Minibinder designs against the biotin carboxyl carrier protein of glutaconyl-CoA decarboxylase

The target was the biotin carboxyl carrier protein of a bacterial glutaconyl-CoA decarboxylase.

Target sequence: MWEGERLIEAQLKRGGKTQVADQSKGTPVVVPMVGKIIAVDVKVGDKVEENSQMALLEAMKMEIPVVAPVSGTIKELNVSVGQTVQADTVLAVIE

Starting binder sequence: SFNSASVSKEELLREIERYFRKLQRIYLAGLARGDAMQFIIDVKKFLKAVKKMEDDEELQEKAREFESFVRFAERRLEERMRREANQ

All structures and binding changes described here were computed from models of each variant, and none was measured.

The first design put F72→L into helix 3 of the binder, and predicted affinity fell sharply. F72 had rested against V30 and P32 of the target, and with leucine there the binder could not be placed reliably. An aromatic ring offers a broad, flat face to proline and valine, and the smaller, branched leucine probably could not cover the same patch. The starting sequence stayed as the baseline.

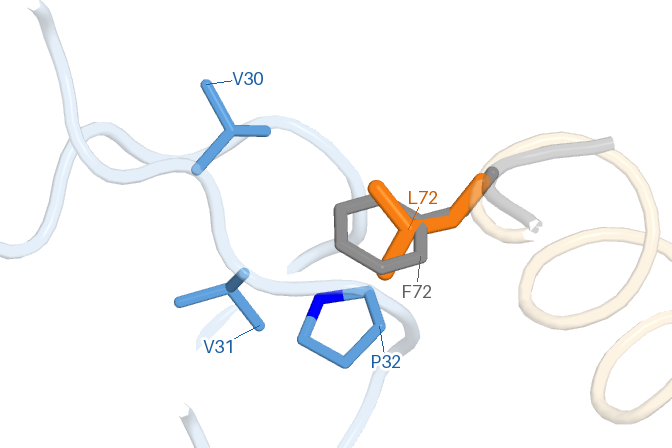
F72→L laid onto the earlier design's pose beside target V30, V31 and P32, with the old side chain in gray, the new one in orange and target residues in blue. Only one of the repeated predictions is pictured each time, with dashes for its possible hydrogen bonds; the text goes by what most predictions agree on, which may be fewer bonds.

Against the target, the E65→D variant was predicted to perform on par with the baseline. E65, on helix 3, had touched target V34 and M60. The shorter aspartate reached only V34, and binder K62 also came away from M60. These contacts with M60 apparently mattered little. The substitution was not kept.

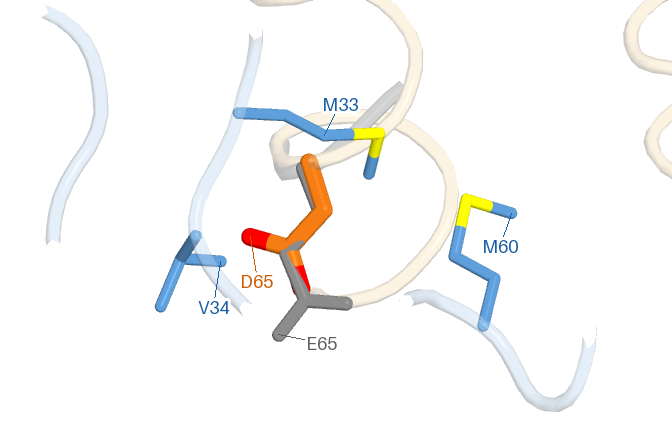
E65→D with target M33, V34 and M60.

The binder bearing R75→D underperformed the baseline in the predictions. R75, on helix 3, had formed a salt bridge with target D88, whereas aspartate made no lasting contact. The substitution removed a long, positive side chain and put a negative one near an acidic residue, and either change could account for the loss. R75 was retained.

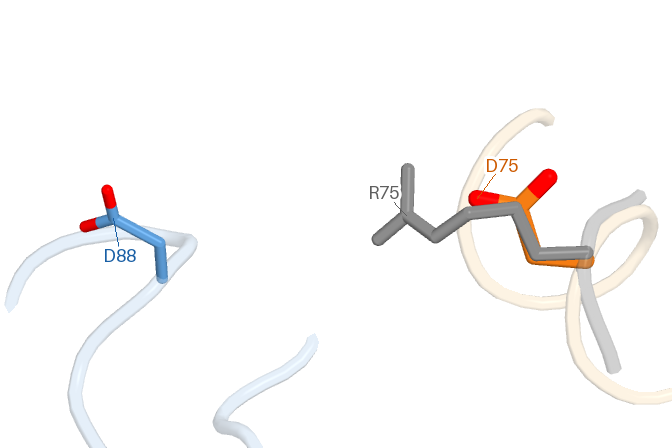
R75→D with target D88.

The likely effect of I16→S was much weaker binding. I16, on helix 1, had only grazed target M60, yet the serine variant had no dependable modelled position on the target. So slight a contact does not explain the result. The isoleucine may have supported the binder's own helix packing, which a small polar residue would do poorly. It stayed in place.

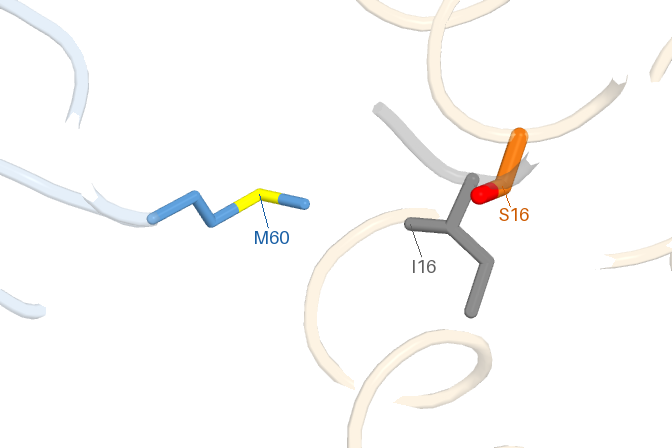
I16→S with target M60.

Binding was modelled for F20→L, which helped it. F20, on helix 1, had lain against target M33, M60, M62 and I64, and leucine kept only M60 and M62. Elsewhere, binder Q24 gained contact with target I64, while binder E17 left M62 and binder E65 and F66 left M60. The improvement therefore came despite lost contacts. A plausible reading is that a smaller hydrophobic side chain fitted more comfortably among the methionines and let the helix settle. This design became the baseline.

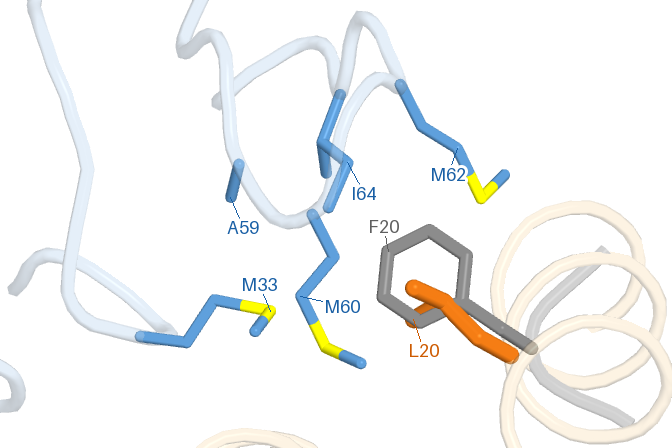
F20→L with target M33, A59, M60, M62 and I64.

In the N3→D variant, the predicted interaction with the target was preserved. Position 3 lay in a loop at the binder's N-terminus, and neither residue engaged the target, so the added negative charge had no evident partner there. The substitution was not carried forward.

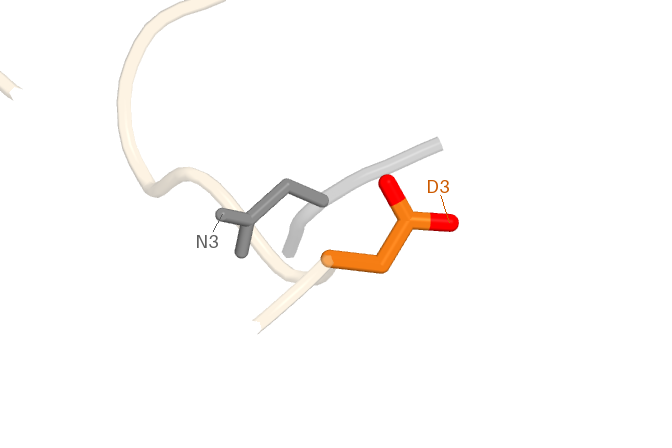
N3→D, with no target residue near enough to be drawn.

The next design introduced L13→W, which lowered predicted affinity. Neither leucine nor tryptophan held a contact with the target from this position on helix 1, so the contacts offer no explanation. The bulky indole may have disturbed the packing of the binder itself. L13 was retained.

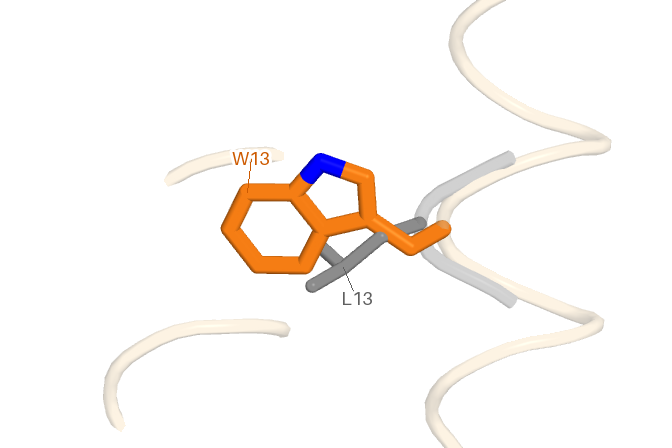
L13→W, with no target residue within the close-up.

The R21→V variant performed about as well as the baseline against the modelled target. Both side chains leaned on target M62 from helix 1. This suggested that arginine had contributed through its hydrocarbon stem, which valine could stand in for, and that its charge was dispensable. The baseline kept R21.

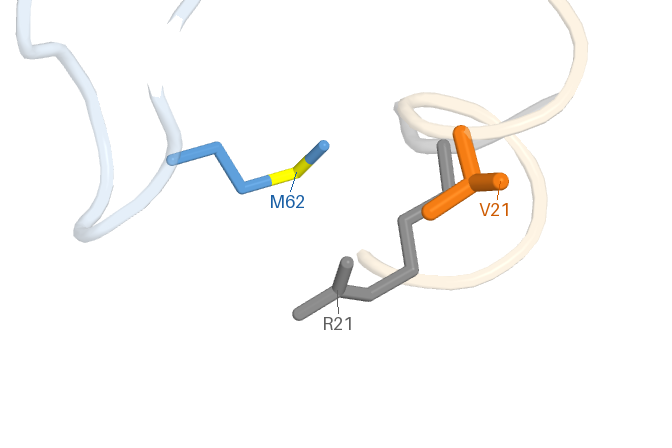
R21→V with target M62.

The binder carrying Q24→V was predicted to outperform the baseline. Q24, on helix 1, had hydrogen-bonded to the backbone of target E63 and touched target I64. Valine gave up the hydrogen bond and kept the I64 contact, and binder L20 now reached target M33. A compact nonpolar side chain seemed to suit the isoleucine surface better than a flexible polar one, since a hydrogen bond at an interface often does little more than replace one made to water. The new baseline carried F20→L/Q24→V.

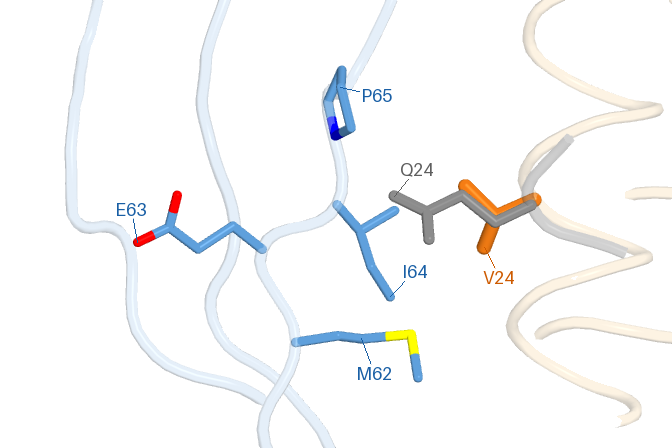
Q24→V with target M62, E63, I64 and P65.

The expected effect of L28→Y was weaker binding. L28, on helix 1, had sat against target P65. Tyrosine spread over target I64, P65 and V67 and hydrogen-bonded to the P65 backbone, but the neighbouring binder residue Y27 lost both its packing against V67 and its hydrogen bond to that residue's backbone. The new ring appeared to displace Y27 from contacts worth more than those it added. L28 was retained.

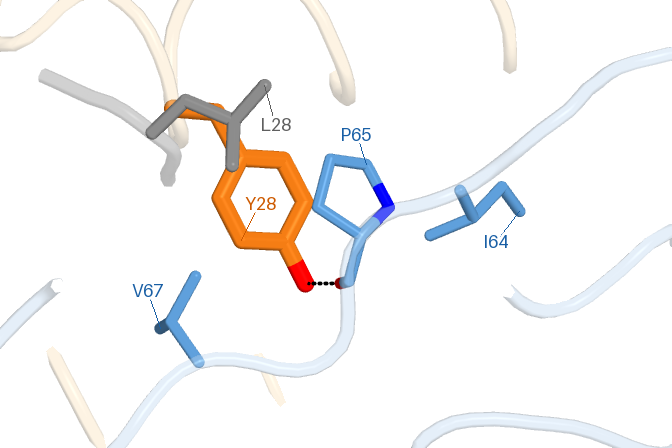
L28→Y with target I64, P65 and V67.

Binding was computed for E65→Q, which neither helped nor hurt. Glutamine met target V34 from helix 3 just as glutamate had. Together with the earlier aspartate result, this suggested that the position tolerated both a slightly shorter side chain and the loss of its charge. The baseline was unchanged.

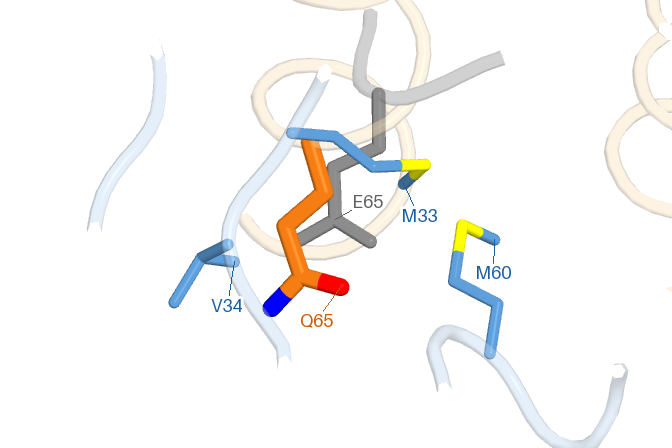
E65→Q with target M33, V34 and M60.

In the M37→R variant, the modelled interaction held at about the baseline level. Position 37 lay on helix 2, and neither methionine nor arginine made a sustained contact with the target, consistent with the lack of effect. The substitution was set aside.

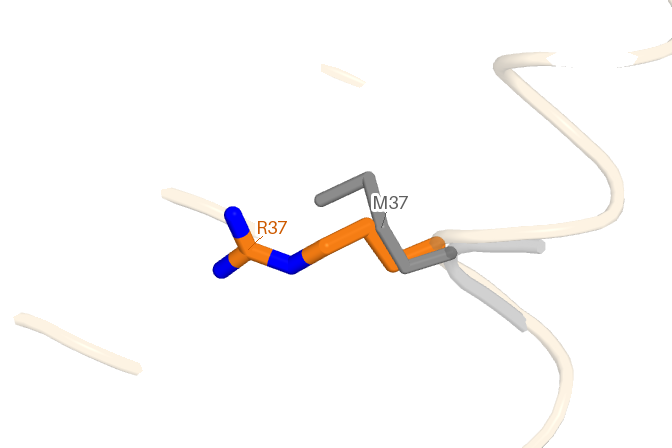
M37→R, with no target residue close enough to show.

Another design made the substitution K45→R, which left predicted affinity essentially unchanged. This exchanged one positive side chain for another on helix 2, and both stayed clear of the target. K45 was retained.

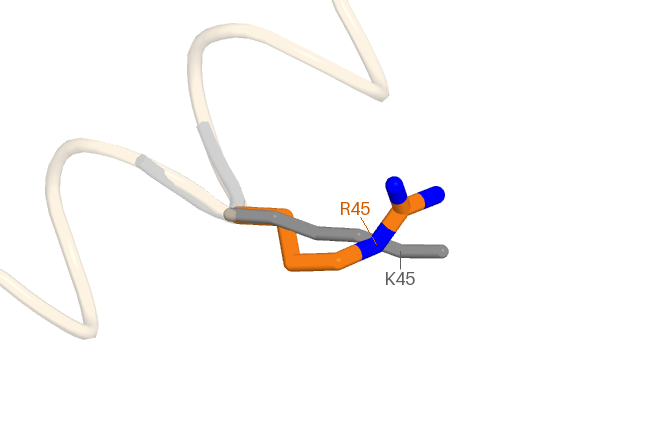
K45→R, with no target residue in drawing range.

Against the target, the K44→Y variant was computed to be level with the baseline. Replacing a charged chain with an aromatic ring was a larger chemical change, but this helix 2 position also offered neither residue a steady partner on the target. It was not adopted.

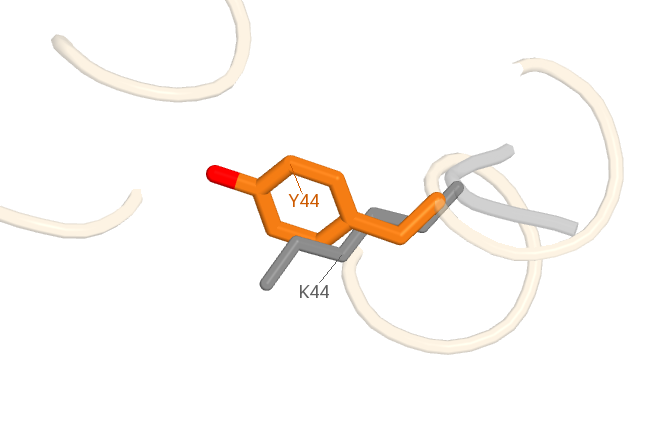
K44→Y, with no target residue nearby to draw.

The binder bearing L20→W fell far below the baseline in predicted binding. L20 had nestled against target M33, M60 and M62, and tryptophan kept these and added I64. On helix 3, however, binder S68 lost target M33, and binder F69 lost its backbone-to-backbone hydrogen bond with target P32. The large ring probably wedged that helix away from the target. Phenylalanine had also reached I64 and fared worse than leucine, so both comparisons pointed to limited room at position 20. L20 stayed.

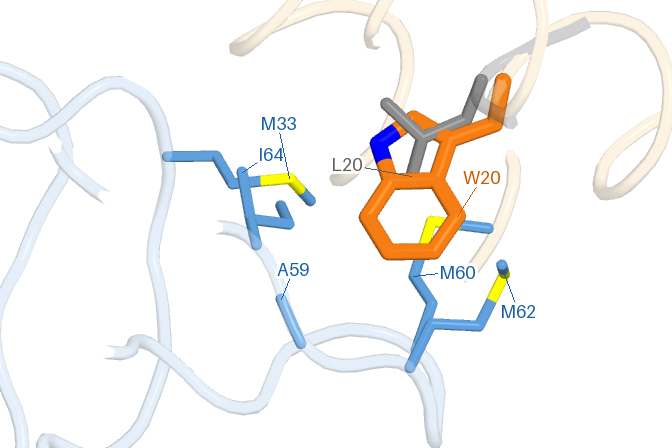
L20→W with target M33, A59, M60, M62 and I64.

The likely effect of E17→D was binding neither stronger nor weaker. E17, on helix 1, had only brushed target M60, K61 and M62, and the shorter aspartate made no persistent contact. Binder Y27 gained a hydrogen bond to the backbone of target P65 and binder E65 regained target M60, while binder L20 lost target M33. These shifts either offset one another or mattered little, and the substitution was not kept.

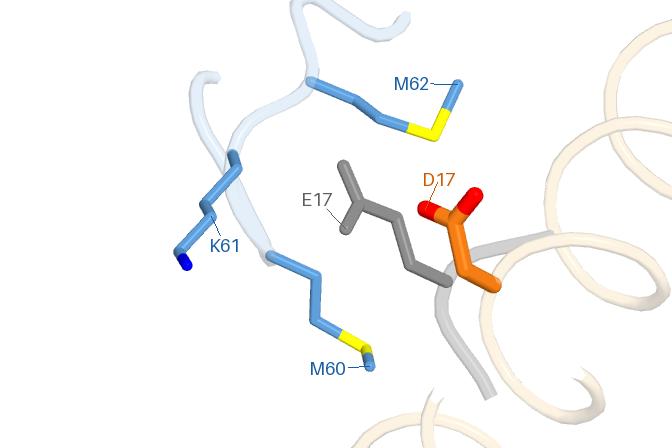
E17→D with target M60, K61 and M62.

Binding was predicted for V24→F, which hurt it badly. Valine had contacted target I64 from helix 1, and phenylalanine extended to target P65 as well. Meanwhile binder L20 lost target M33, and the backbone hydrogen bond between binder F69 and target P32 disappeared, as it had with tryptophan at position 20. Valine had done better than both the longer glutamine and this aromatic ring, which suggested that a small nonpolar residue let the binder sit closest. V24 was retained.

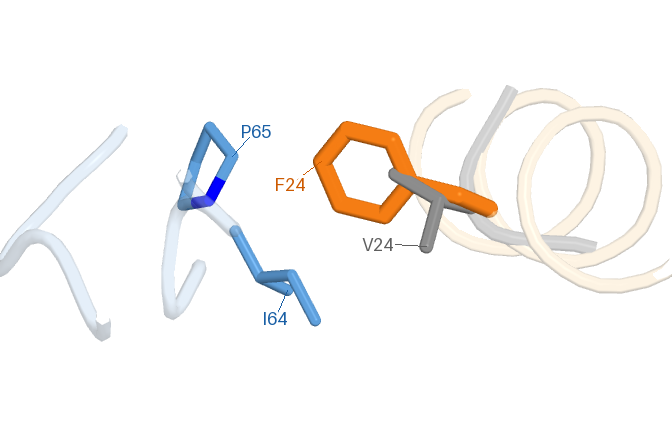
V24→F with target I64 and P65.

The best design overall was F20→L/Q24→V. It was predicted to bind far better than the starting binder, and its interface was modelled with confidence.

Final binder sequence: SFNSASVSKEELLREIERYLRKLVRIYLAGLARGDAMQFIIDVKKFLKAVKKMEDDEELQEKAREFESFVRFAERRLEERMRREANQ

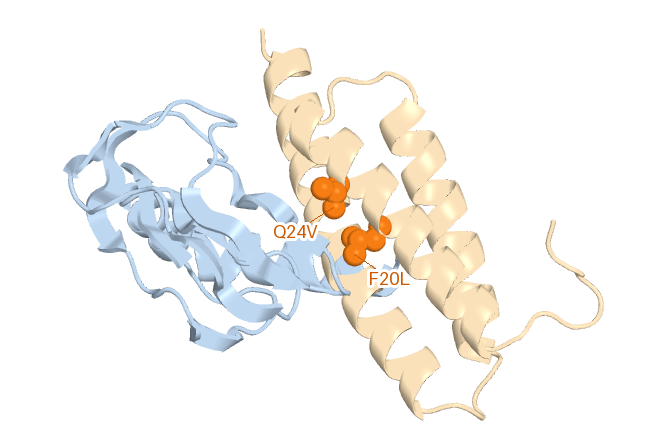
The whole final complex, with the target in pale blue, the binder in pale orange and the side chains that differ from the start as orange spheres.

For this target, the predictions favored a closely fitting, largely hydrophobic interface carried by binder helices 1 and 3. On helix 1, they favored a medium aliphatic side chain, L20, against target M33, M60 and M62, and a small one, V24, against target I64. They also favored leucine over tyrosine at position 28, beside target P65, which left room for binder Y27 to pack against target V67 and hydrogen-bond to its backbone. Binder I16, which lay against target M60 in the final model, and L13, which made no steady target contact, were both best left as they were, possibly for the sake of the fold.

On helix 3, the predictions favored an aromatic F72 over target V30 and P32, and a positive R75 opposite target D88. Binder S68 and F69 lay against target M33, and the backbone hydrogen bond from F69 to target P32 was missing in both heavily penalized aromatic variants at positions 20 and 24. Binder K62 on target M60, R76 on target P69 and the salt bridge from R83 to target E50 completed the interface. None of these latter positions was substituted, so their preferences remained untested. Binder positions 3, 17, 21, 37, 44, 45 and 65 accepted the substitutions tried with no clear predicted change.

The changes to avoid, according to the predictions, were aromatic bulk at binder positions 13, 20, 24 and 28, serine at 16, leucine at 72 and an acidic residue at 75. At positions 20, 24 and 28, larger side chains touched more of the target but cost their neighbours contacts, and the predictions favored the residue that let the rest of the interface stay seated.